# Side-chain swaps in a minibinder against a Streptomyces DUF4262 protein

The target is a DUF4262 domain-containing protein from Streptomyces. Its site consists of an exposed strand, the flanking loops and a neighbouring helical surface.

Target sequence: MDSITADSRIAAPAYSHEVRWIFDTDGSKPPFAYTVGLGARPGRPYELACAGLPAELACSVLNNAAEQLVTDRLDPAEGLELDDVLIGYTVRLRPVSDTSDFPGMCAPLGEQPPVWQVLWPDVRGRFPGDEDHRDDPHQPLL

Starting binder, 73 residues: FPFPNATLRIRKDEEGIVVELRNRRKRGEVIARLIKDFNDPDPGRPTLEVRGREFTQDMFDFLLEILKEELKQ

This is the structural model for those sequences.
Amino acid sequence: MDSITADSRIAAPAYSHEVRWIFDTDGSKPPFAYTVGLGARPGRPYELACAGLPAELACSVLNNAAEQLVTDRLDPAEGLELDDVLIGYTVRLRPVSDTSDFPGMCAPLGEQPPVWQVLWPDVRGRFPGDEDHRDDPHQPLL
Amino acid sequence: FPFPNATLRIRKDEEGIVVELRNRRKRGEVIARLIKDFNDPDPGRPTLEVRGREFTQDMFDFLLEILKEELKQ
């Protein structure tokens, strides 16, 4: 039994959705990420997106936000803050009005679900649009 | 090969290049795949798809290096 456990090593199960991270190989534009498949869950017809983050952090932000919304029984709303996404900071949700940049997002459902951008703050906890927000690294509004 | 619990798969044809890491043990579940679509009008913009909770930045860096090598032929 120990050899089976050691050889197979317990790995966390894969997500039932995926995260797509879009980037330019030369770094000329800020990257962005979005989920595909979250909106197919019963009672949770939405997808999440974020921008300006490297691949691993973008995936963590989106997956942690999706998990907190479920765990805390929250529906996304403009200005909703989540505190279980980043260590030491909150993130803030913002509706995305132009969803043309998310190829493949609506294919499972046949229609476009609402998309919420997960905003991350500067080192002082300020968000894009807040007074004195430091936009470095740059965080595009999607 | 730096990821002992993963298997590398590379698919290359007229449509593009797919470089992926799969979980070695279970049904070959995809951890992450990096896709270059030759029909995409933006040649500098591949897509990373992530499904595995074990995905890391090092995995992305590795997949990108393999893709760059395959683009050189």

All structures and binding effects here, however plausible, are computed and not measured. At the start, the binder's fourth strand, Arg45 to Arg51, pairs with the target strand running from Glu18 to Asp24. Each variant is made from the best design so far, the incumbent, and compared with it.

## Glu49Arg

With the starting design as the baseline, Glu49Arg raises predicted affinity. The old glutamate forms a salt bridge with target Arg20 but lies close to the negative target Glu18. Arginine rests against both, which suggests that complementing Glu18 matters more than avoiding Arg20. The binder's Arg53 also shifts toward target Asn63. This variant becomes the incumbent.

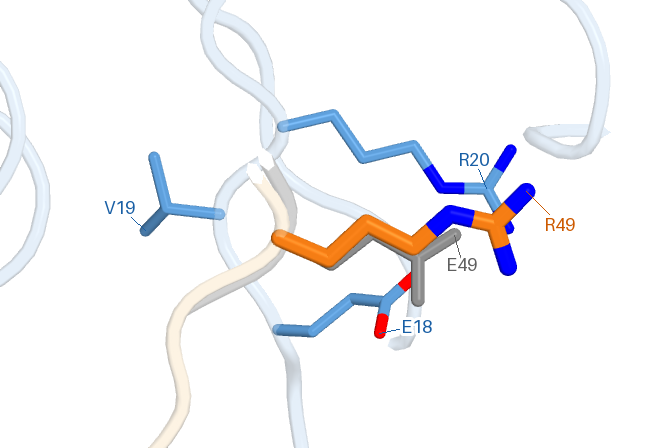
Glu49Arg beside target Glu18, Val19 and Arg20, with the old side chain gray, the new one orange and target residues blue. These views use one predicted model apiece and draw its polar contacts as dashes; only those that persist from model to model count as bonds in the text.

## Arg45Leu

Arg45Leu leaves the binder's modelled hold about as it was. Either side chain lies against target Ile22. Leucine adds contact with target Asp24, while binder Gly44 loses its backbone hydrogen bond to target Thr25, possibly an even trade. Arg45 stays.

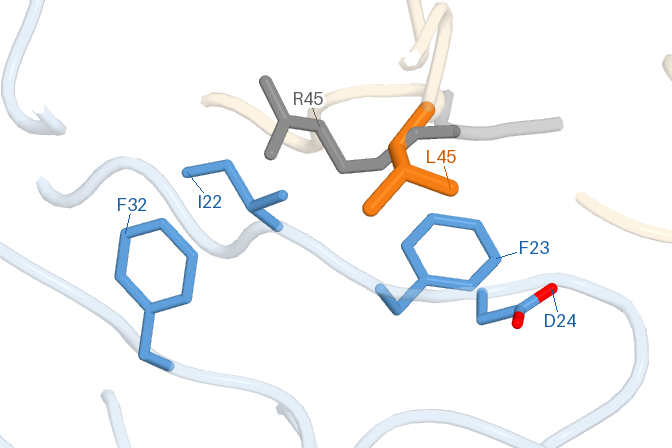
Arg45Leu with target Ile22, Phe23 and Asp24.

## Phe55Asp

After Phe55Asp, the binder is expected to show a large loss in affinity. This loop phenylalanine covers Ala55, Glu56 and Cys59 on the target helix, and with aspartate the binder cannot be placed reliably. Losing a nonpolar ring and bringing an acid near target Glu56 probably both hurt. The swap is dropped.

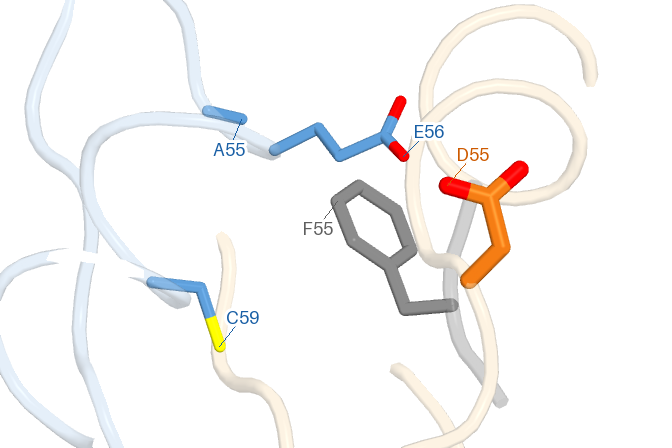
Phe55Asp with target Ala55, Glu56 and Cys59.

## Glu54Met

Glu54Met keeps predicted affinity near the incumbent's. Neither residue makes lasting contact with the target from this loop position, so the charge seems dispensable. Glu54 stays.

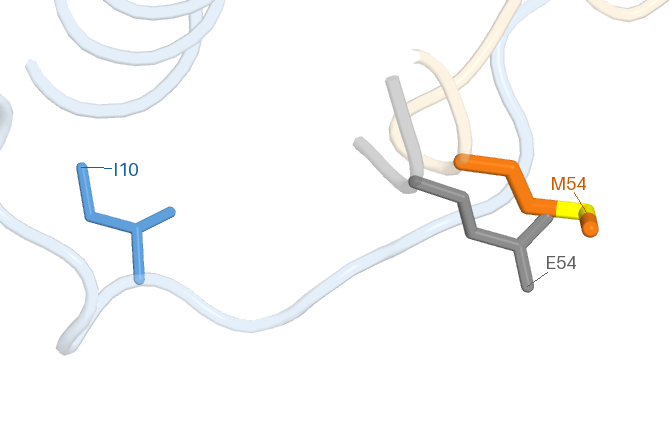
Glu54Met with target Ile10.

## Arg53Ser

Arg53Ser loosens the computed hold on the target. From its loop, arginine hydrogen-bonds to target Tyr15, Asn64 and the backbone of Asn63, and forms a salt bridge with target Glu67. Serine, presumably too short to reach, keeps none of these. The incumbent stands.

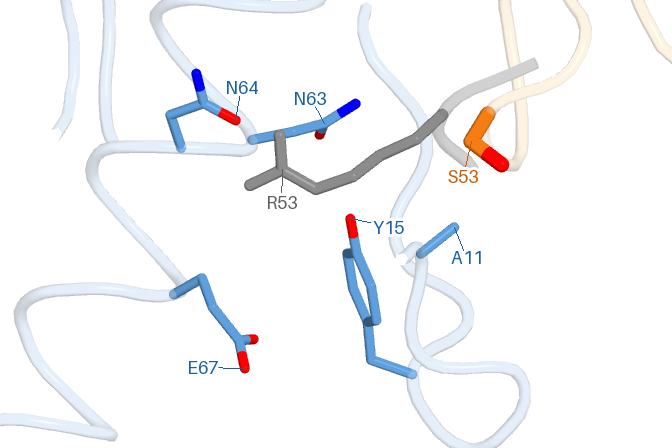
Arg53Ser with target Tyr15, Asn63, Asn64 and Glu67.

## Leu48Val

Leu48Val brings a large predicted loss in affinity. Valine preserves the backbone pairing and packing with target Trp21 and even adds target Phe23, so the local contacts do not explain the result. Binder Arg53 does lose target Asn63 and Asn64, hinting that the shorter, beta-branched side chain changes how the binder sits. Leu48 stays.

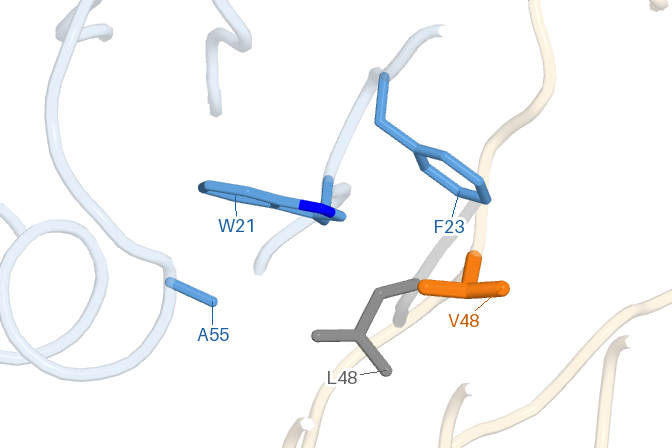
Leu48Val with target Trp21, Phe23 and Ala55.

## Asp13Thr + Arg49Lys

Asp13Thr + Arg49Lys raises predicted affinity above the incumbent's. Position 13, in the binder's first strand, has no stable target contact before or after, and lysine meets target Glu18 and Arg20 much as arginine does. Elsewhere, binder Asn5 and Asn23 reach target Ile10, and binder Lys26 bonds to the backbone of target Ala12, while binder Arg53 loses some contacts. Neither swap can be credited alone, and both are carried forward.

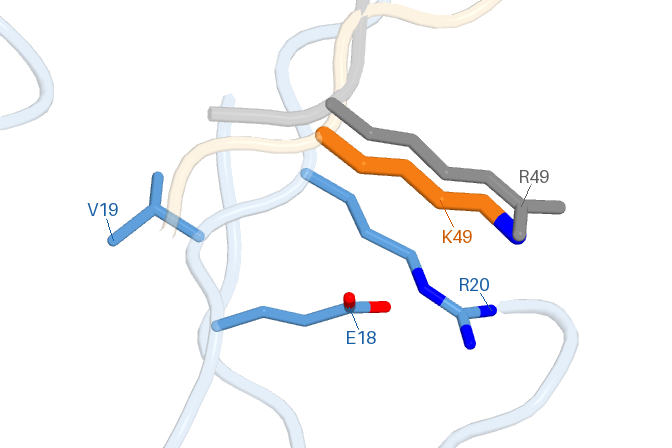
Arg49Lys with target Glu18, Val19 and Arg20.

## Asn5Phe + Phe60Arg

Asn5Phe + Phe60Arg leaves the modelled hold far looser. In the incumbent, the loop residue Asn5 touches target Ile10, and the helix residue Phe60 nestles against target Trp21, Phe23 and Ala55. The variant has no dependable docked arrangement. A charge in that nonpolar patch is a plausible cause, though the swaps are not tested separately. Both are dropped.

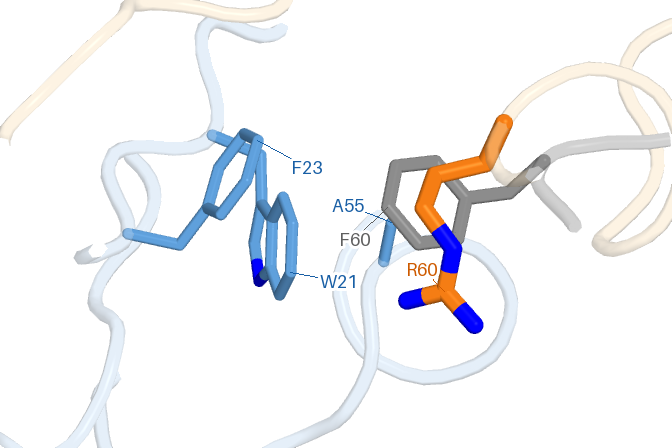
Phe60Arg with target Trp21, Phe23 and Ala55.

## Pro46Leu + Arg51Gly

After Pro46Leu + Arg51Gly, expected affinity is roughly on a par with the incumbent's. Near one end of the binder's pairing strand, leucine adds a backbone hydrogen bond with target Phe23. At the other, glycine gives up arginine's salt bridge to target Glu18 and hydrogen bonds to target Tyr15 and Ser16, and only grazes that loop. A gain and a loss may cancel. Neither swap is adopted here.

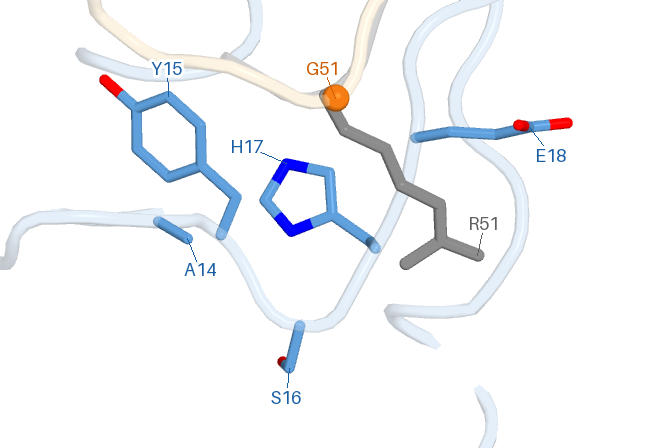
Arg51Gly with target Ala14 through Glu18.

## Thr47Ile

Thr47Ile keeps computed affinity around baseline. Both beta-branched residues lean on target Ile22 from the pairing strand, and the more hydrophobic one finds no new partner. Thr47 stays.

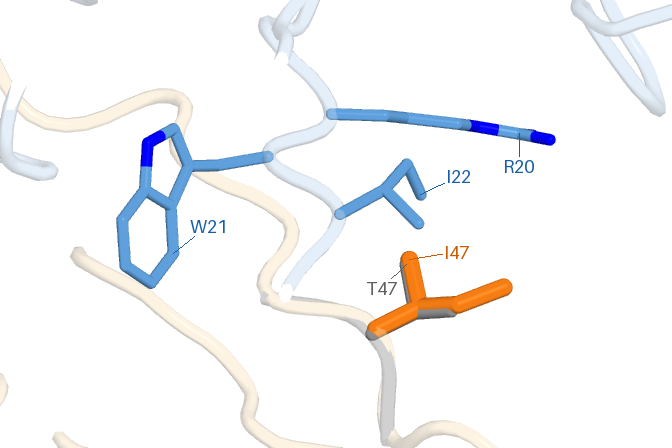
Thr47Ile with target Arg20, Trp21 and Ile22.

## Lys49Asn

Lys49Asn weakens the binder's predicted hold. Asparagine still touches target Glu18 and Arg20 and removes the like-charge pairing with the latter, while binder Gln57 loses a hydrogen bond to the backbone of target Ala55. As with Glu49Arg, a long, positive side chain near target Glu18 appears preferable. Lys49 stays.

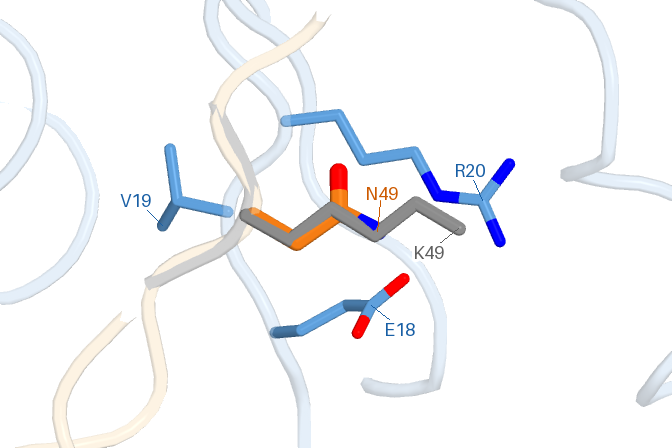
Lys49Asn with target Glu18, Val19 and Arg20.

## Glu54Gly

After Glu54Gly, the binder is predicted to lose a great deal of affinity. In this incumbent, Glu54 lies against target Arg9 and Ile10. Glycine does not, and binder Asn5, Asn23 and Lys26 also let go of that stretch. Since methionine is tolerated in an earlier incumbent without steady contact, the cost may come from glycine making the loop too flexible. The swap is dropped.

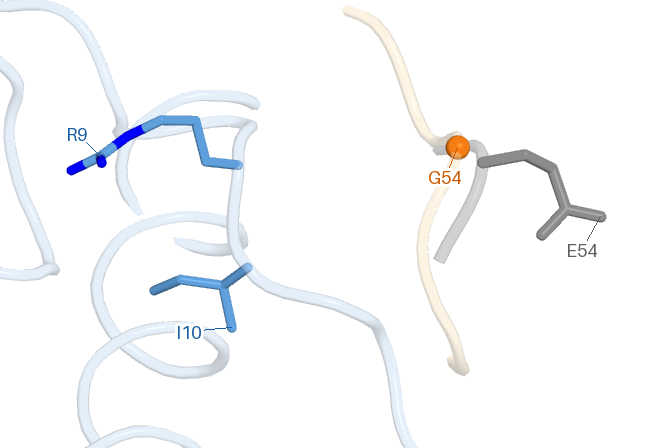
Glu54Gly with target Arg9 and Ile10.

## Pro46Leu

Pro46Leu alone raises predicted affinity. Leucine retains proline's packing against target Phe23 and Thr25, and it has the backbone NH that proline lacks, which likely allows its new hydrogen bond with Phe23. Binder Arg53 regains target Asn63 and Asn64, while the contacts with target Ile10 and Ala12 made by binder Asn5, Asn23 and Lys26 disappear. The result implies that Arg51Gly offsets this benefit in the paired variant. Leu46 joins the incumbent.

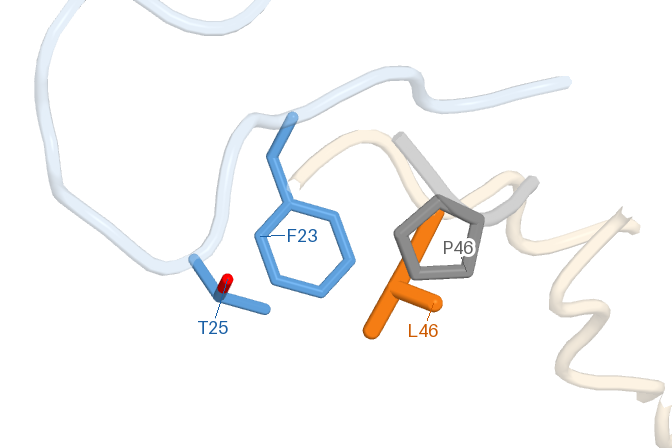
Pro46Leu with target Phe23 and Thr25.

## Gly44Lys

Gly44Lys leaves the modelled hold essentially unchanged. This loop position keeps its backbone pairing with target Thr25, and lysine adds contact with target Asp24 and a salt bridge to target Asp26. Competition from water may make that ion pair worth little. Gly44 stays.

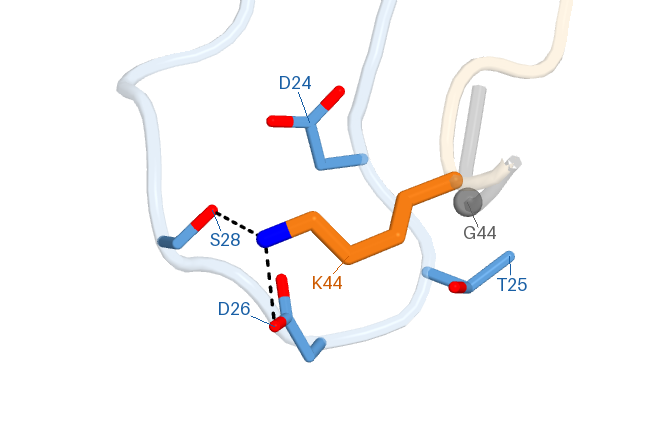
Gly44Lys with target Asp24, Thr25 and Asp26.

## Arg51Tyr

Arg51Tyr brings an expected loss in affinity relative to the incumbent. Tyrosine replaces the salt bridge to target Glu18 with a hydrogen bond and loses arginine's bonds to target Ser16. Binder Lys49 also slips off target Glu18, and binder Arg53 moves from target Asn63 toward Pro13. This end of the strand may be less well anchored. Arg51 stays.

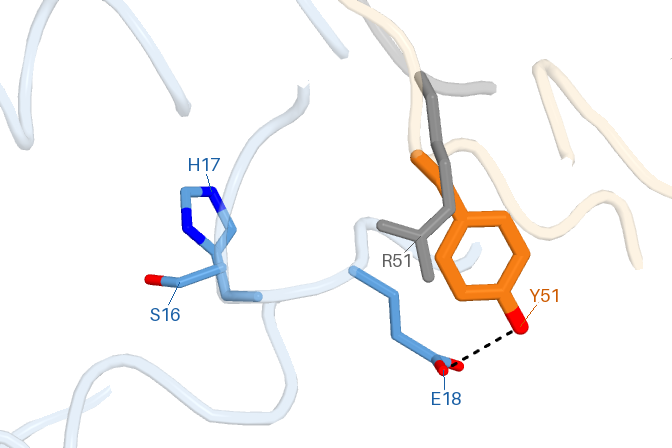
Arg51Tyr with target Ser16, His17 and Glu18.

## Arg51Trp

Arg51Trp keeps predicted affinity close to baseline. Like tyrosine, tryptophan rests on target Glu18 without the salt bridge or the bonds to target Ser16, so those are not indispensable. It gains a backbone hydrogen bond with target Tyr15, and binder Lys26 regains target Ala12, which may compensate. The incumbent stands.

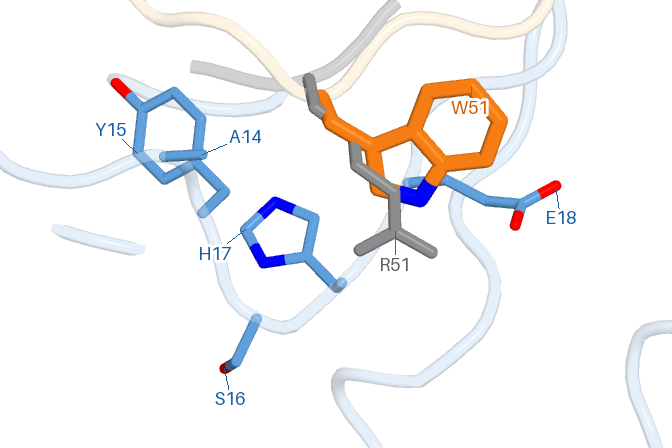
Arg51Trp with target Ala14 through Glu18.

## The resulting design: Asp13Thr + Pro46Leu + Glu49Lys

The best design overall carries these three changes from the start. Its predicted binding is far stronger than the starting binder's, and its interface is modelled with confidence.

Final sequence: FPFPNATLRIRKTEEGIVVELRNRRKRGEVIARLIKDFNDPDPGRLTLKVRGREFTQDMFDFLLEILKEELKQ

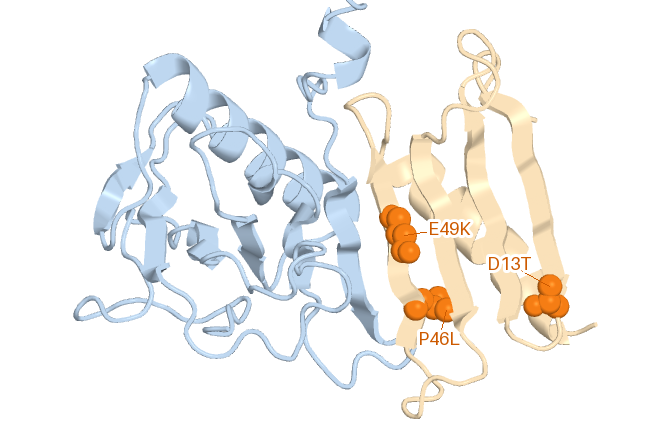
The whole final complex, with the target pale blue, the binder pale orange and side chains that differ from the start as orange spheres.

## What this target wants from a binder

The predictions favor a binder strand whose backbone pairs with target Val19, Trp21 and Phe23. On the binder, that means leucine over proline at 46, leucine over valine at 48, and lysine or arginine at 49, beside target Glu18. Arginine or tryptophan serves at 51, where tyrosine and apparently glycine do less well.

Beyond the strand, they favor binder Arg53 reaching the polar part of the target helix and binder Phe55 covering target Ala55 and Cys59. Binder Phe60, against target Trp21 and Phe23, also looks worth keeping, though that evidence comes from a paired swap. Binder positions 44, 45 and 47 accept the swaps tried without predicted benefit. The changes to avoid are charges in place of the two phenylalanines, a short side chain at 53 and glycine at 54.